Fitting a nanobody to a helix on a Nitrospirota cyclase

How does a binder cover greasy side chains when charged ones sit right beside them? That is the problem at this site on a cyclase from Nitrospirota, where a helical stretch mixes leucine, methionine and isoleucine with acidic and basic residues. Burying the first kind usually pays, while burying a charge without a partner is costly. All structures and binding effects here are computed, and none comes from a laboratory measurement.

The target: MDMPTYMLMRLKVRDFFTWKKIYDTQLMKRIEVGLIEKYLFQGTDDTTEVTILYQAKDLARARAFSASPELRERMEKAGVVKGPEIYFLNSYSEAVAMASGF

The starting nanobody: QVQLVESGGGLVQAGGSLRLSCAASGIIFSIDAMGWYRQAPGKERELVAGIRIDSGPTYYADSVKGRFTISRDNAKNTVYLQMNSLKPEDTAVYYCAAVSLRRDAIIYWGQGTQVTVSS

Residues are numbered sequentially along each chain, not by an antibody scheme. At the outset, the binder's Ala33, Leu47 and Val99 rest on the target's Met28, and its CDR3 loop covers Ile31. Binder Tyr37 hydrogen-bonds to target Glu32. Each design edits the template, meaning the best design so far, and edited positions are always the binder's.

With methionine in place of Ala97 and leucine in place of Ile107, both in CDR3, predicted binding trails the template's. Ala97 grazes the target's Met28 and Ile107 rests on its Ile31, but the variant has no reliable pose. Either added bulk or shifted branching could spoil the fit.

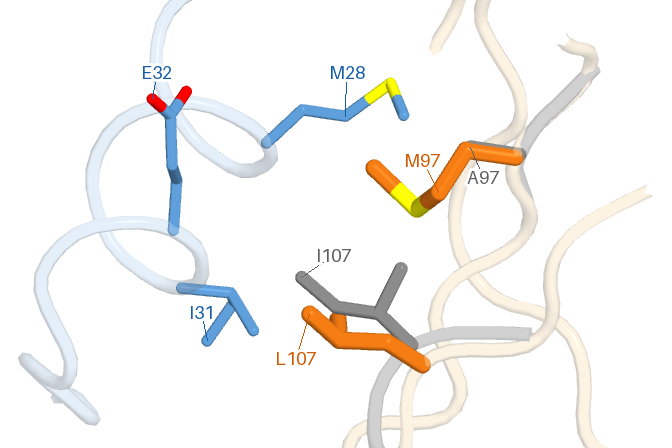
Met97 and Leu107 overlaid on the template's pose near target Met28, Ile31 and Glu32, with old side chains gray, new ones orange and target residues blue. Throughout, dashed lines are the polar contacts of just the one model drawn; only those that persist from model to model count as bonds in the text.

The design with glycine in place of Asp54 in CDR2 and asparagine in place of Ser100 in CDR3 shows reduced predicted binding. Neither original residue touches the target steadily, so contacts don't explain why the variant finds no dependable pose.

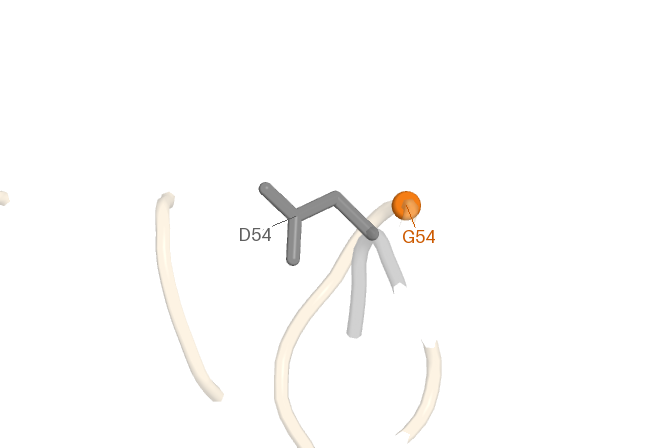
Glycine in place of Asp54, with no target residue close enough to draw.

Introduce phenylalanine in place of Leu101, in CDR3, and you get a predicted decline in binding. The leucine lies against the target's Leu27 and Ile31, whereas the variant cannot be placed with confidence. A rigid ring may be the wrong shape here, however hydrophobic it is.

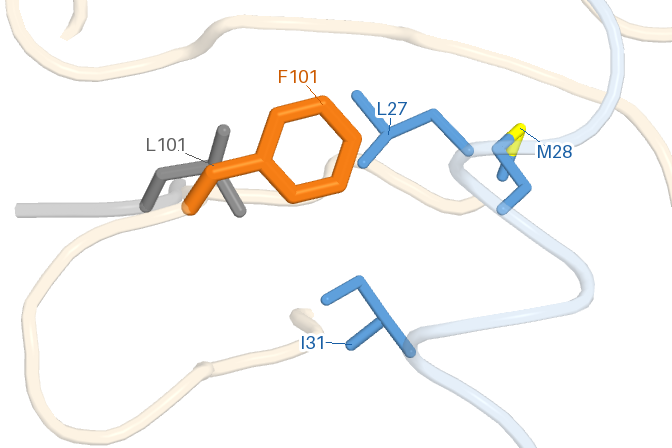
Phe101 overlaid on the template's pose near target Leu27, Met28 and Ile31.

For lysine in place of Pro57, in CDR2, we'd expect weaker binding than the template's. Proline only brushes the target's Asp24 and Thr25. Lysine could in principle pair with that aspartate, but no convincing pose emerges, perhaps because the side chain is too long.

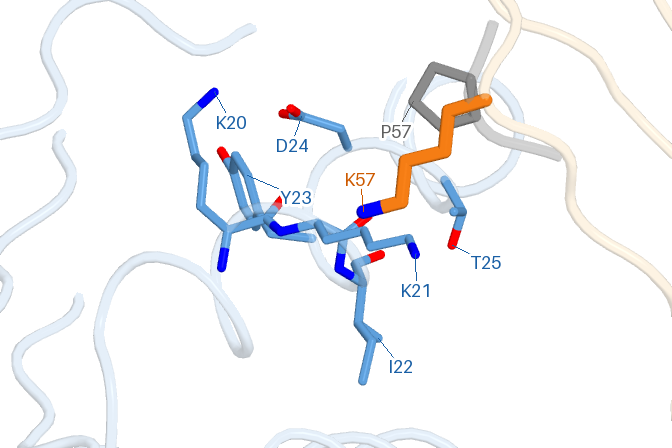
Lys57 overlaid on the template's pose beside target residues Lys20 through Thr25.

Put serine in place of Ala97, and predicted binding is roughly preserved. Both small side chains just reach the target's Met28. Elsewhere, binder Leu47 gains contact with target Lys29, while binder Lys65 nears the like-charged target Lys77. The template stays as it is.

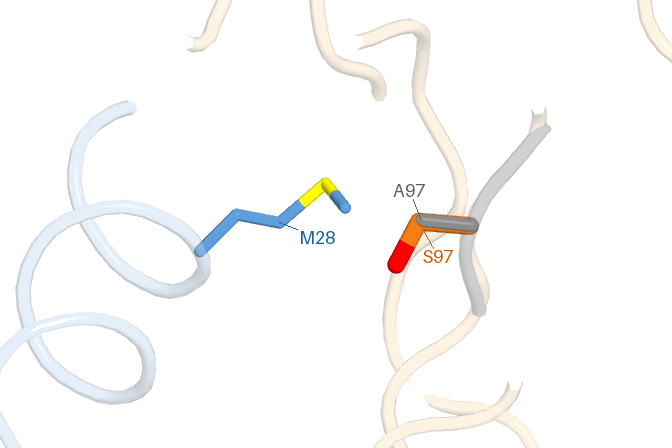
Serine in place of Ala97, beside target Met28.

With tryptophan in place of Ala105, in CDR3, modelled binding falls behind the template's. Alanine nestles against the target's Ile31 and Ile36, and its backbone hydrogen-bonds to target Lys57. The variant has no trustworthy pose, which suggests too little room for an indole.

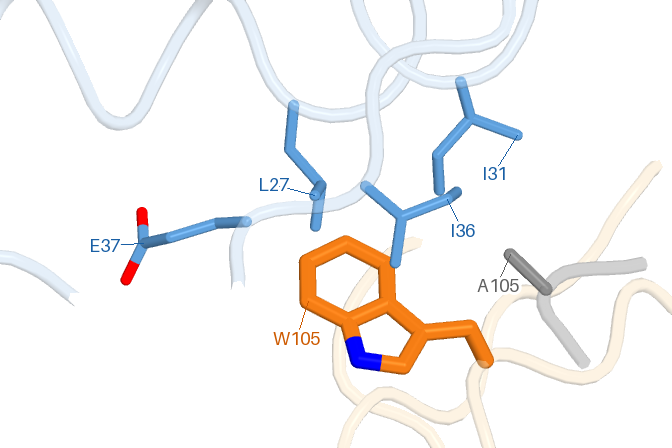
Tryptophan in place of Ala105, with target Leu27, Ile31, Ile36 and Glu37.

The design with alanine in place of Val99, in CDR3, shows lower predicted binding. Valine touches both Met28 and Ile31 of the target, and without it the pose becomes uncertain. Trimming its two methyl groups probably leaves a gap in the hydrophobic contact.

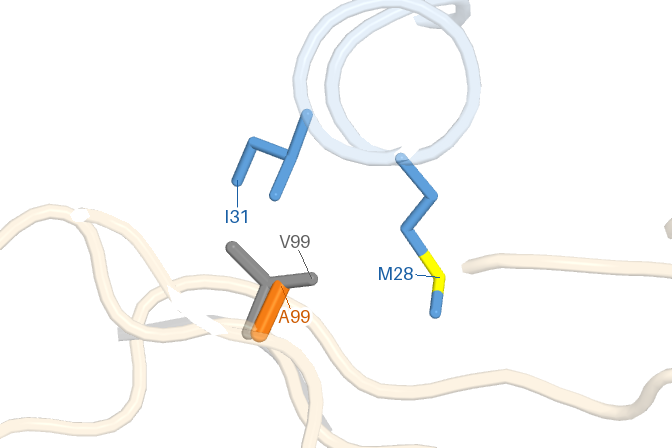
Alanine in place of Val99, near target Met28 and Ile31.

Introduce asparagine in place of Ser55 in CDR2, along with glycine in place of Ala105, and the prediction is a large improvement in binding. Asn55 just reaches the target's Asp24, where serine has no steady contact. Gly105 only skims target Ile31 and Ile36, and the hydrogen bond to Lys57 goes. Binder Tyr37, Leu47 and Arg52 gain packing against target Met28, Lys29 and Asp24 respectively, while Leu101 leaves Ile31. The nanobody seems to resettle along the helix, though neither edit can be credited alone. This becomes the template.

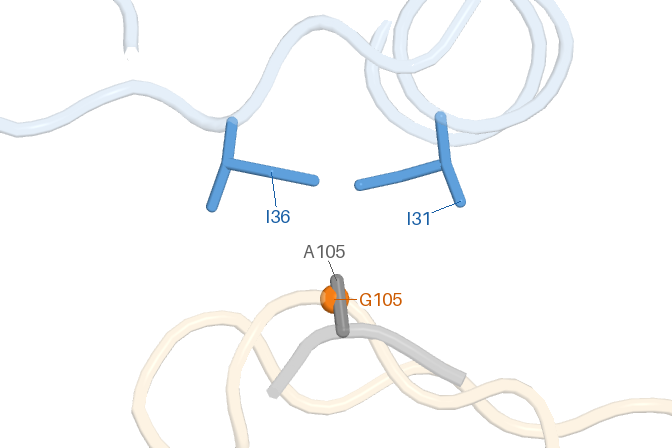
Glycine in place of Ala105, beside target Ile31 and Ile36.

For leucine in place of Gly35 in CDR1, with serine in place of Tyr59 in CDR2, we'd expect much weaker binding. Gly35 sits at the edge of the target's Met28, and Tyr59 spreads over its Thr25, Gln26 and Lys29. No reliable pose remains, and either crowding or the loss of the ring could be responsible.

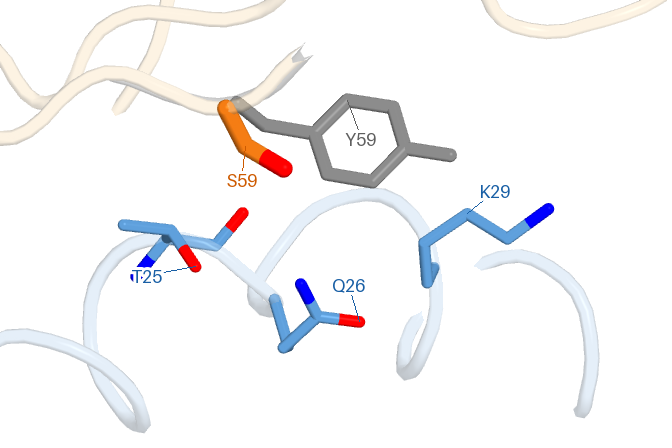
Ser59 overlaid on the template's pose near target Thr25, Gln26 and Lys29.

Put tyrosine in place of Ala33, in CDR1, and predicted binding is greatly diminished. Alanine's methyl group sits directly against the target's Met28. The variant cannot be docked convincingly, probably because the ring needs space that the helix occupies.

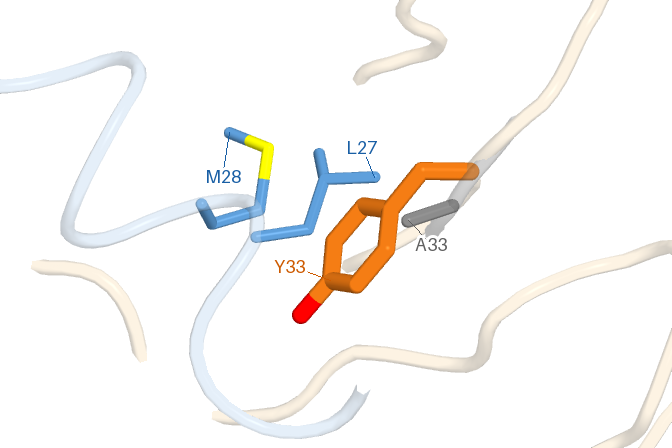
Tyrosine in place of Ala33, with target Leu27 and Met28.

With isoleucine in place of Val99, predicted binding trails the template's by a wide margin. Both residues contact the target's Met28 and Ile31, so the contacts offer no explanation. Since alanine also loses here, the position appears sensitive to size in both directions.

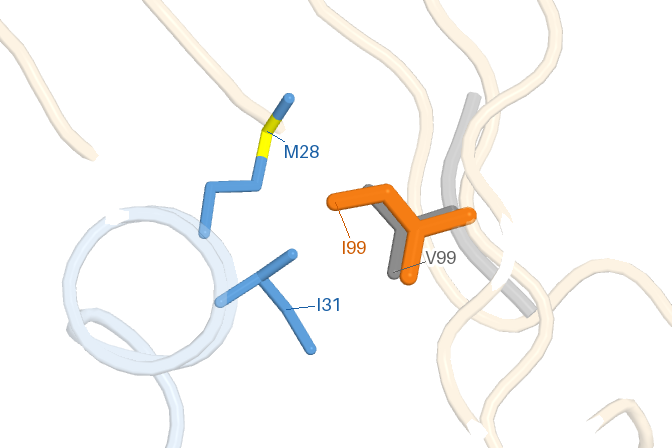
Isoleucine in place of Val99, near target Met28 and Ile31.

The design with alanine in place of Pro57 shows improved predicted binding. Alanine keeps the packing that proline now has against the target's Asp24 and Thr25, while binder Arg52 loses its hydrogen bond to the Asp24 backbone. The contacts don't account for the gain, but alanine may relax the backbone while staying compact, unlike lysine. The edit joins the template.

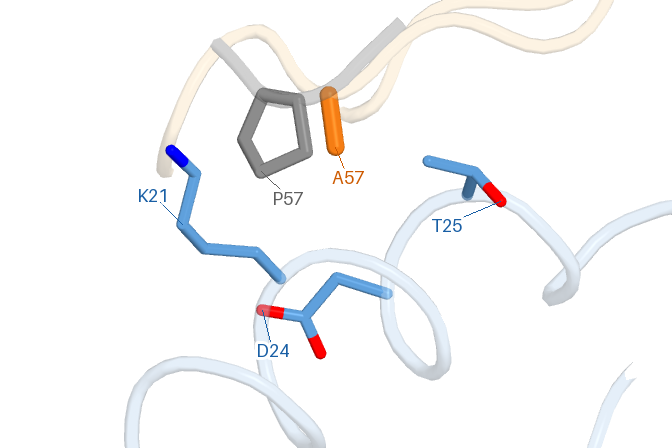
Alanine in place of Pro57, with target Lys21, Asp24 and Thr25.

Introduce phenylalanine in place of both Tyr59 and Leu101, and you get a steep predicted decline. In the template, Tyr59 leans on the target's Lys29, and Leu101 on its Leu27, Ile31 and Ile36. The variant's pose is unresolved. Phe101 has already lost ground alone, so this says little about the tyrosine's hydroxyl.

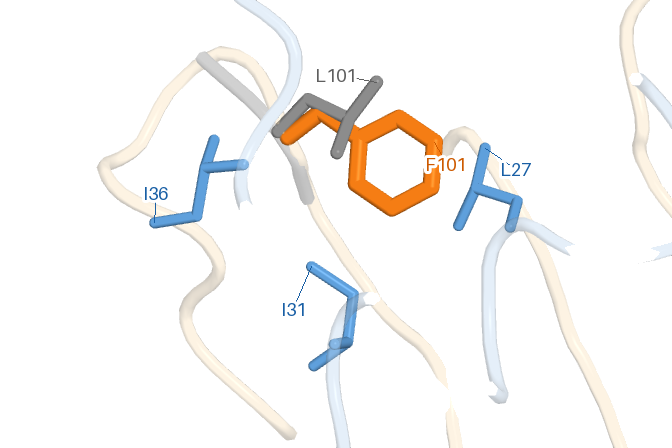
Phe101 overlaid on the template's pose near target Leu27, Ile31 and Ile36.

For leucine in place of Ile106, in CDR3, we'd expect binding on par with the template's. Neither isomer makes steady contact with the target. A salt bridge appears between binder Asp104 and target Lys38 without any evident benefit, and the edit is not kept.

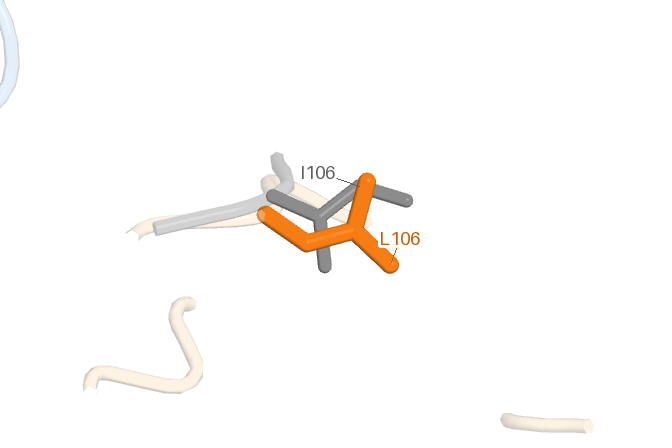
Leucine in place of Ile106, with no target residue close enough to draw.

Put threonine in place of Met34, in CDR1, and modelled binding is essentially preserved. Both residues only graze the target's Met28. This side chain usually points into a nanobody's core, which may be why the interface hardly notices. Met34 stays.

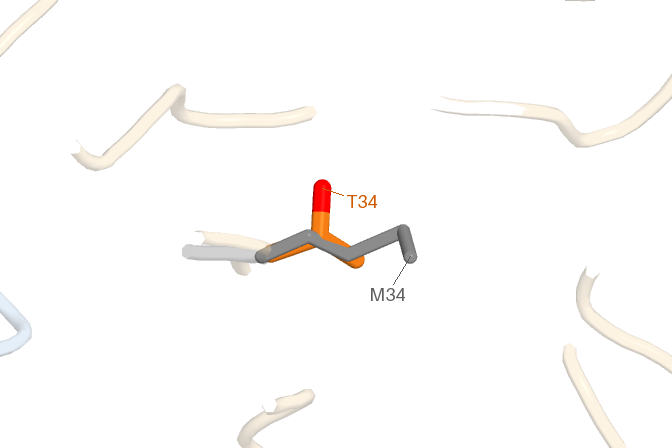
Threonine in place of Met34, with no target residue close enough to draw.

With alanine in place of Thr58, in CDR2, predicted binding surpasses the template's. Position 58 has only a glancing contact with the target's Thr25, before and after, but binder Ala33 gains packing against target Leu27. The benefit may therefore be indirect, through a small shift in how the nanobody sits. Ala58 is carried forward.

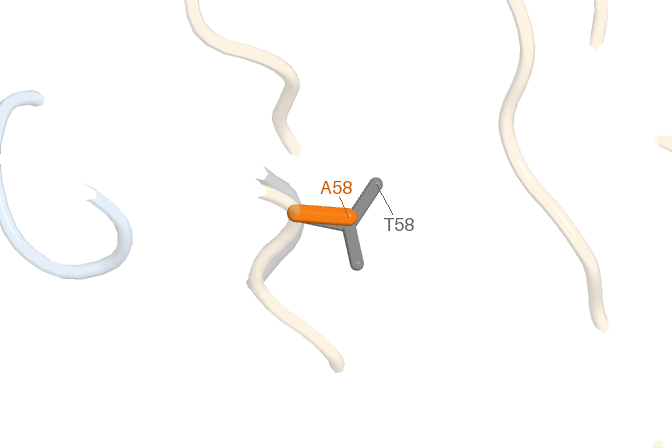
Alanine in place of Thr58, with no target residue close enough to draw.

On this template, the design with phenylalanine in place of Leu101 shows sharply reduced predicted binding. Leucine rests on the target's Leu27 and Ile36, whereas the ring loses Leu27 and merely brushes Ile36. Binder Val99 also comes off Leu27, though Tyr59 picks up target Gln26. The ring seems to displace CDR3 from the hydrophobic patch.

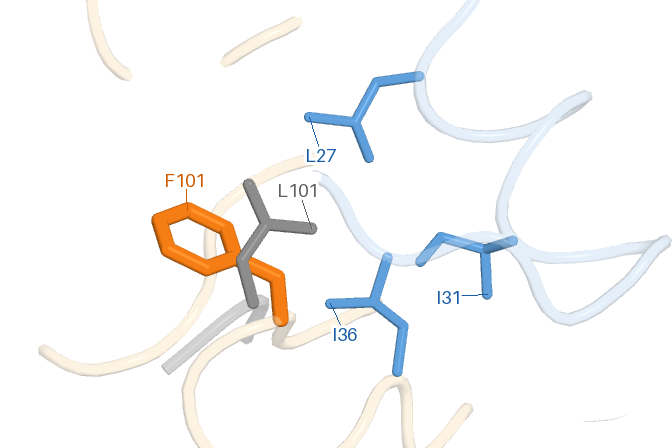
Phenylalanine in place of Leu101, with target Leu27, Ile31 and Ile36.

Introduce lysine in place of Gly35, and the result is a large predicted drop in binding. Glycine lightly touches the target's Met28, and the variant has no credible pose. Lysine would probably force both bulk and charge against that methionine. Crowding would also fit the earlier design carrying Leu35.

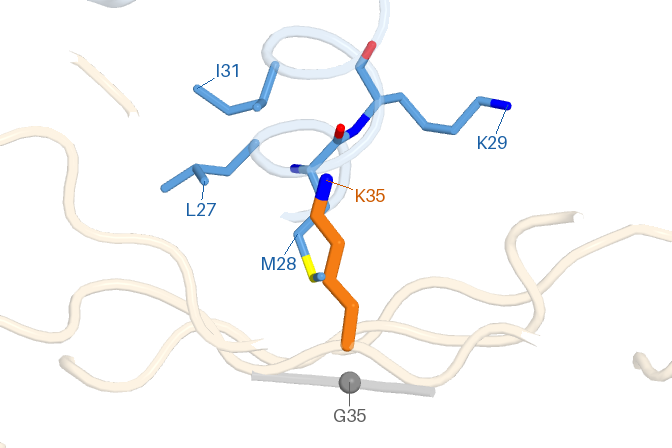
Lys35 overlaid on the template's pose near target Leu27, Met28, Lys29 and Ile31.

For glutamate in place of Gly50 and serine in place of Ala58, both in CDR2, we'd expect weaker binding. Where glycine only skims the target's Met28, glutamate presses against Leu27 and Met28 and hydrogen-bonds to their backbone. Ser58, like alanine, grazes target Thr25. Binder Tyr37 gains contact with Met28, but Ala33 loses it, and Ala57 comes off Thr25. Burying a carboxylate may cost more than the new bonds repay, although the serine could share the blame.

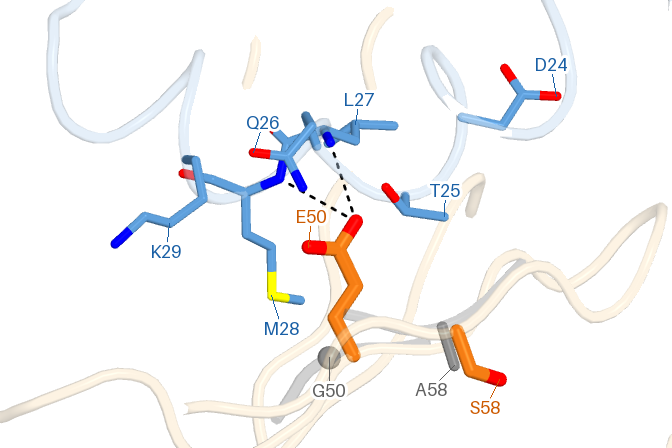
Glu50 and Ser58 beside target residues Asp24 through Lys29.

The best design overall carries Asn55, Ala57, Ala58 and Gly105. It has a confidently modelled interface and is predicted to bind far better than the starting nanobody.

Its sequence: QVQLVESGGGLVQAGGSLRLSCAASGIIFSIDAMGWYRQAPGKERELVAGIRIDNGAAYYADSVKGRFTISRDNAKNTVYLQMNSLKPEDTAVYYCAAVSLRRDGIIYWGQGTQVTVSS

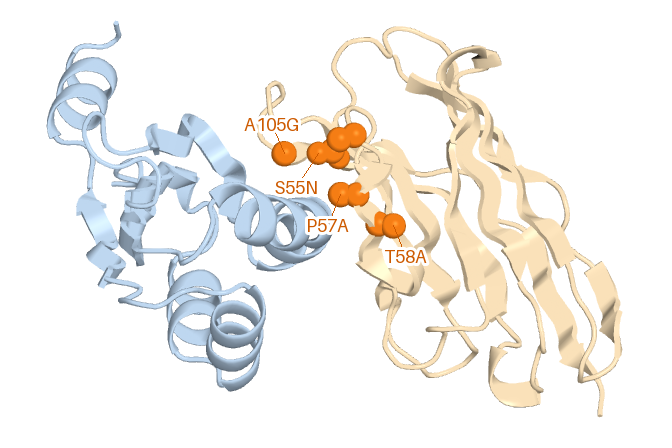
The final complex, with the target pale blue, the binder pale orange and side chains that differ from the start as orange spheres.

So what does this target want? The predictions favor a close, compact fit around its Leu27, Met28, Ile31 and Ile36. On the binder, that means valine at 99, leucine at 101 and small residues at 33 and 35, with Ile107 covering Ile31 and Leu47 lying across Met28 and Lys29. Alanine is favored at 57 and 58, and Gly105 is favored in company with Asn55.

Polar contacts flank this core in the final model. Binder Arg52 forms a salt bridge with target Asp24, despite sitting near Arg30, and Asn55 hydrogen-bonds to the same aspartate. Binder Tyr37 bonds to target Glu32, the Asp104 backbone bonds to target Lys57, and Tyr59 rests on target Thr25 and Lys29. These roles come from the model and are not tested one by one.

The predictions argue against aromatic rings at binder positions 33, 101 and 105, lysine at 35 or 57, resizing Val99 and, less certainly, glutamate at 50. They favor leaving the helix room to sit close over reaching for it with bigger side chains.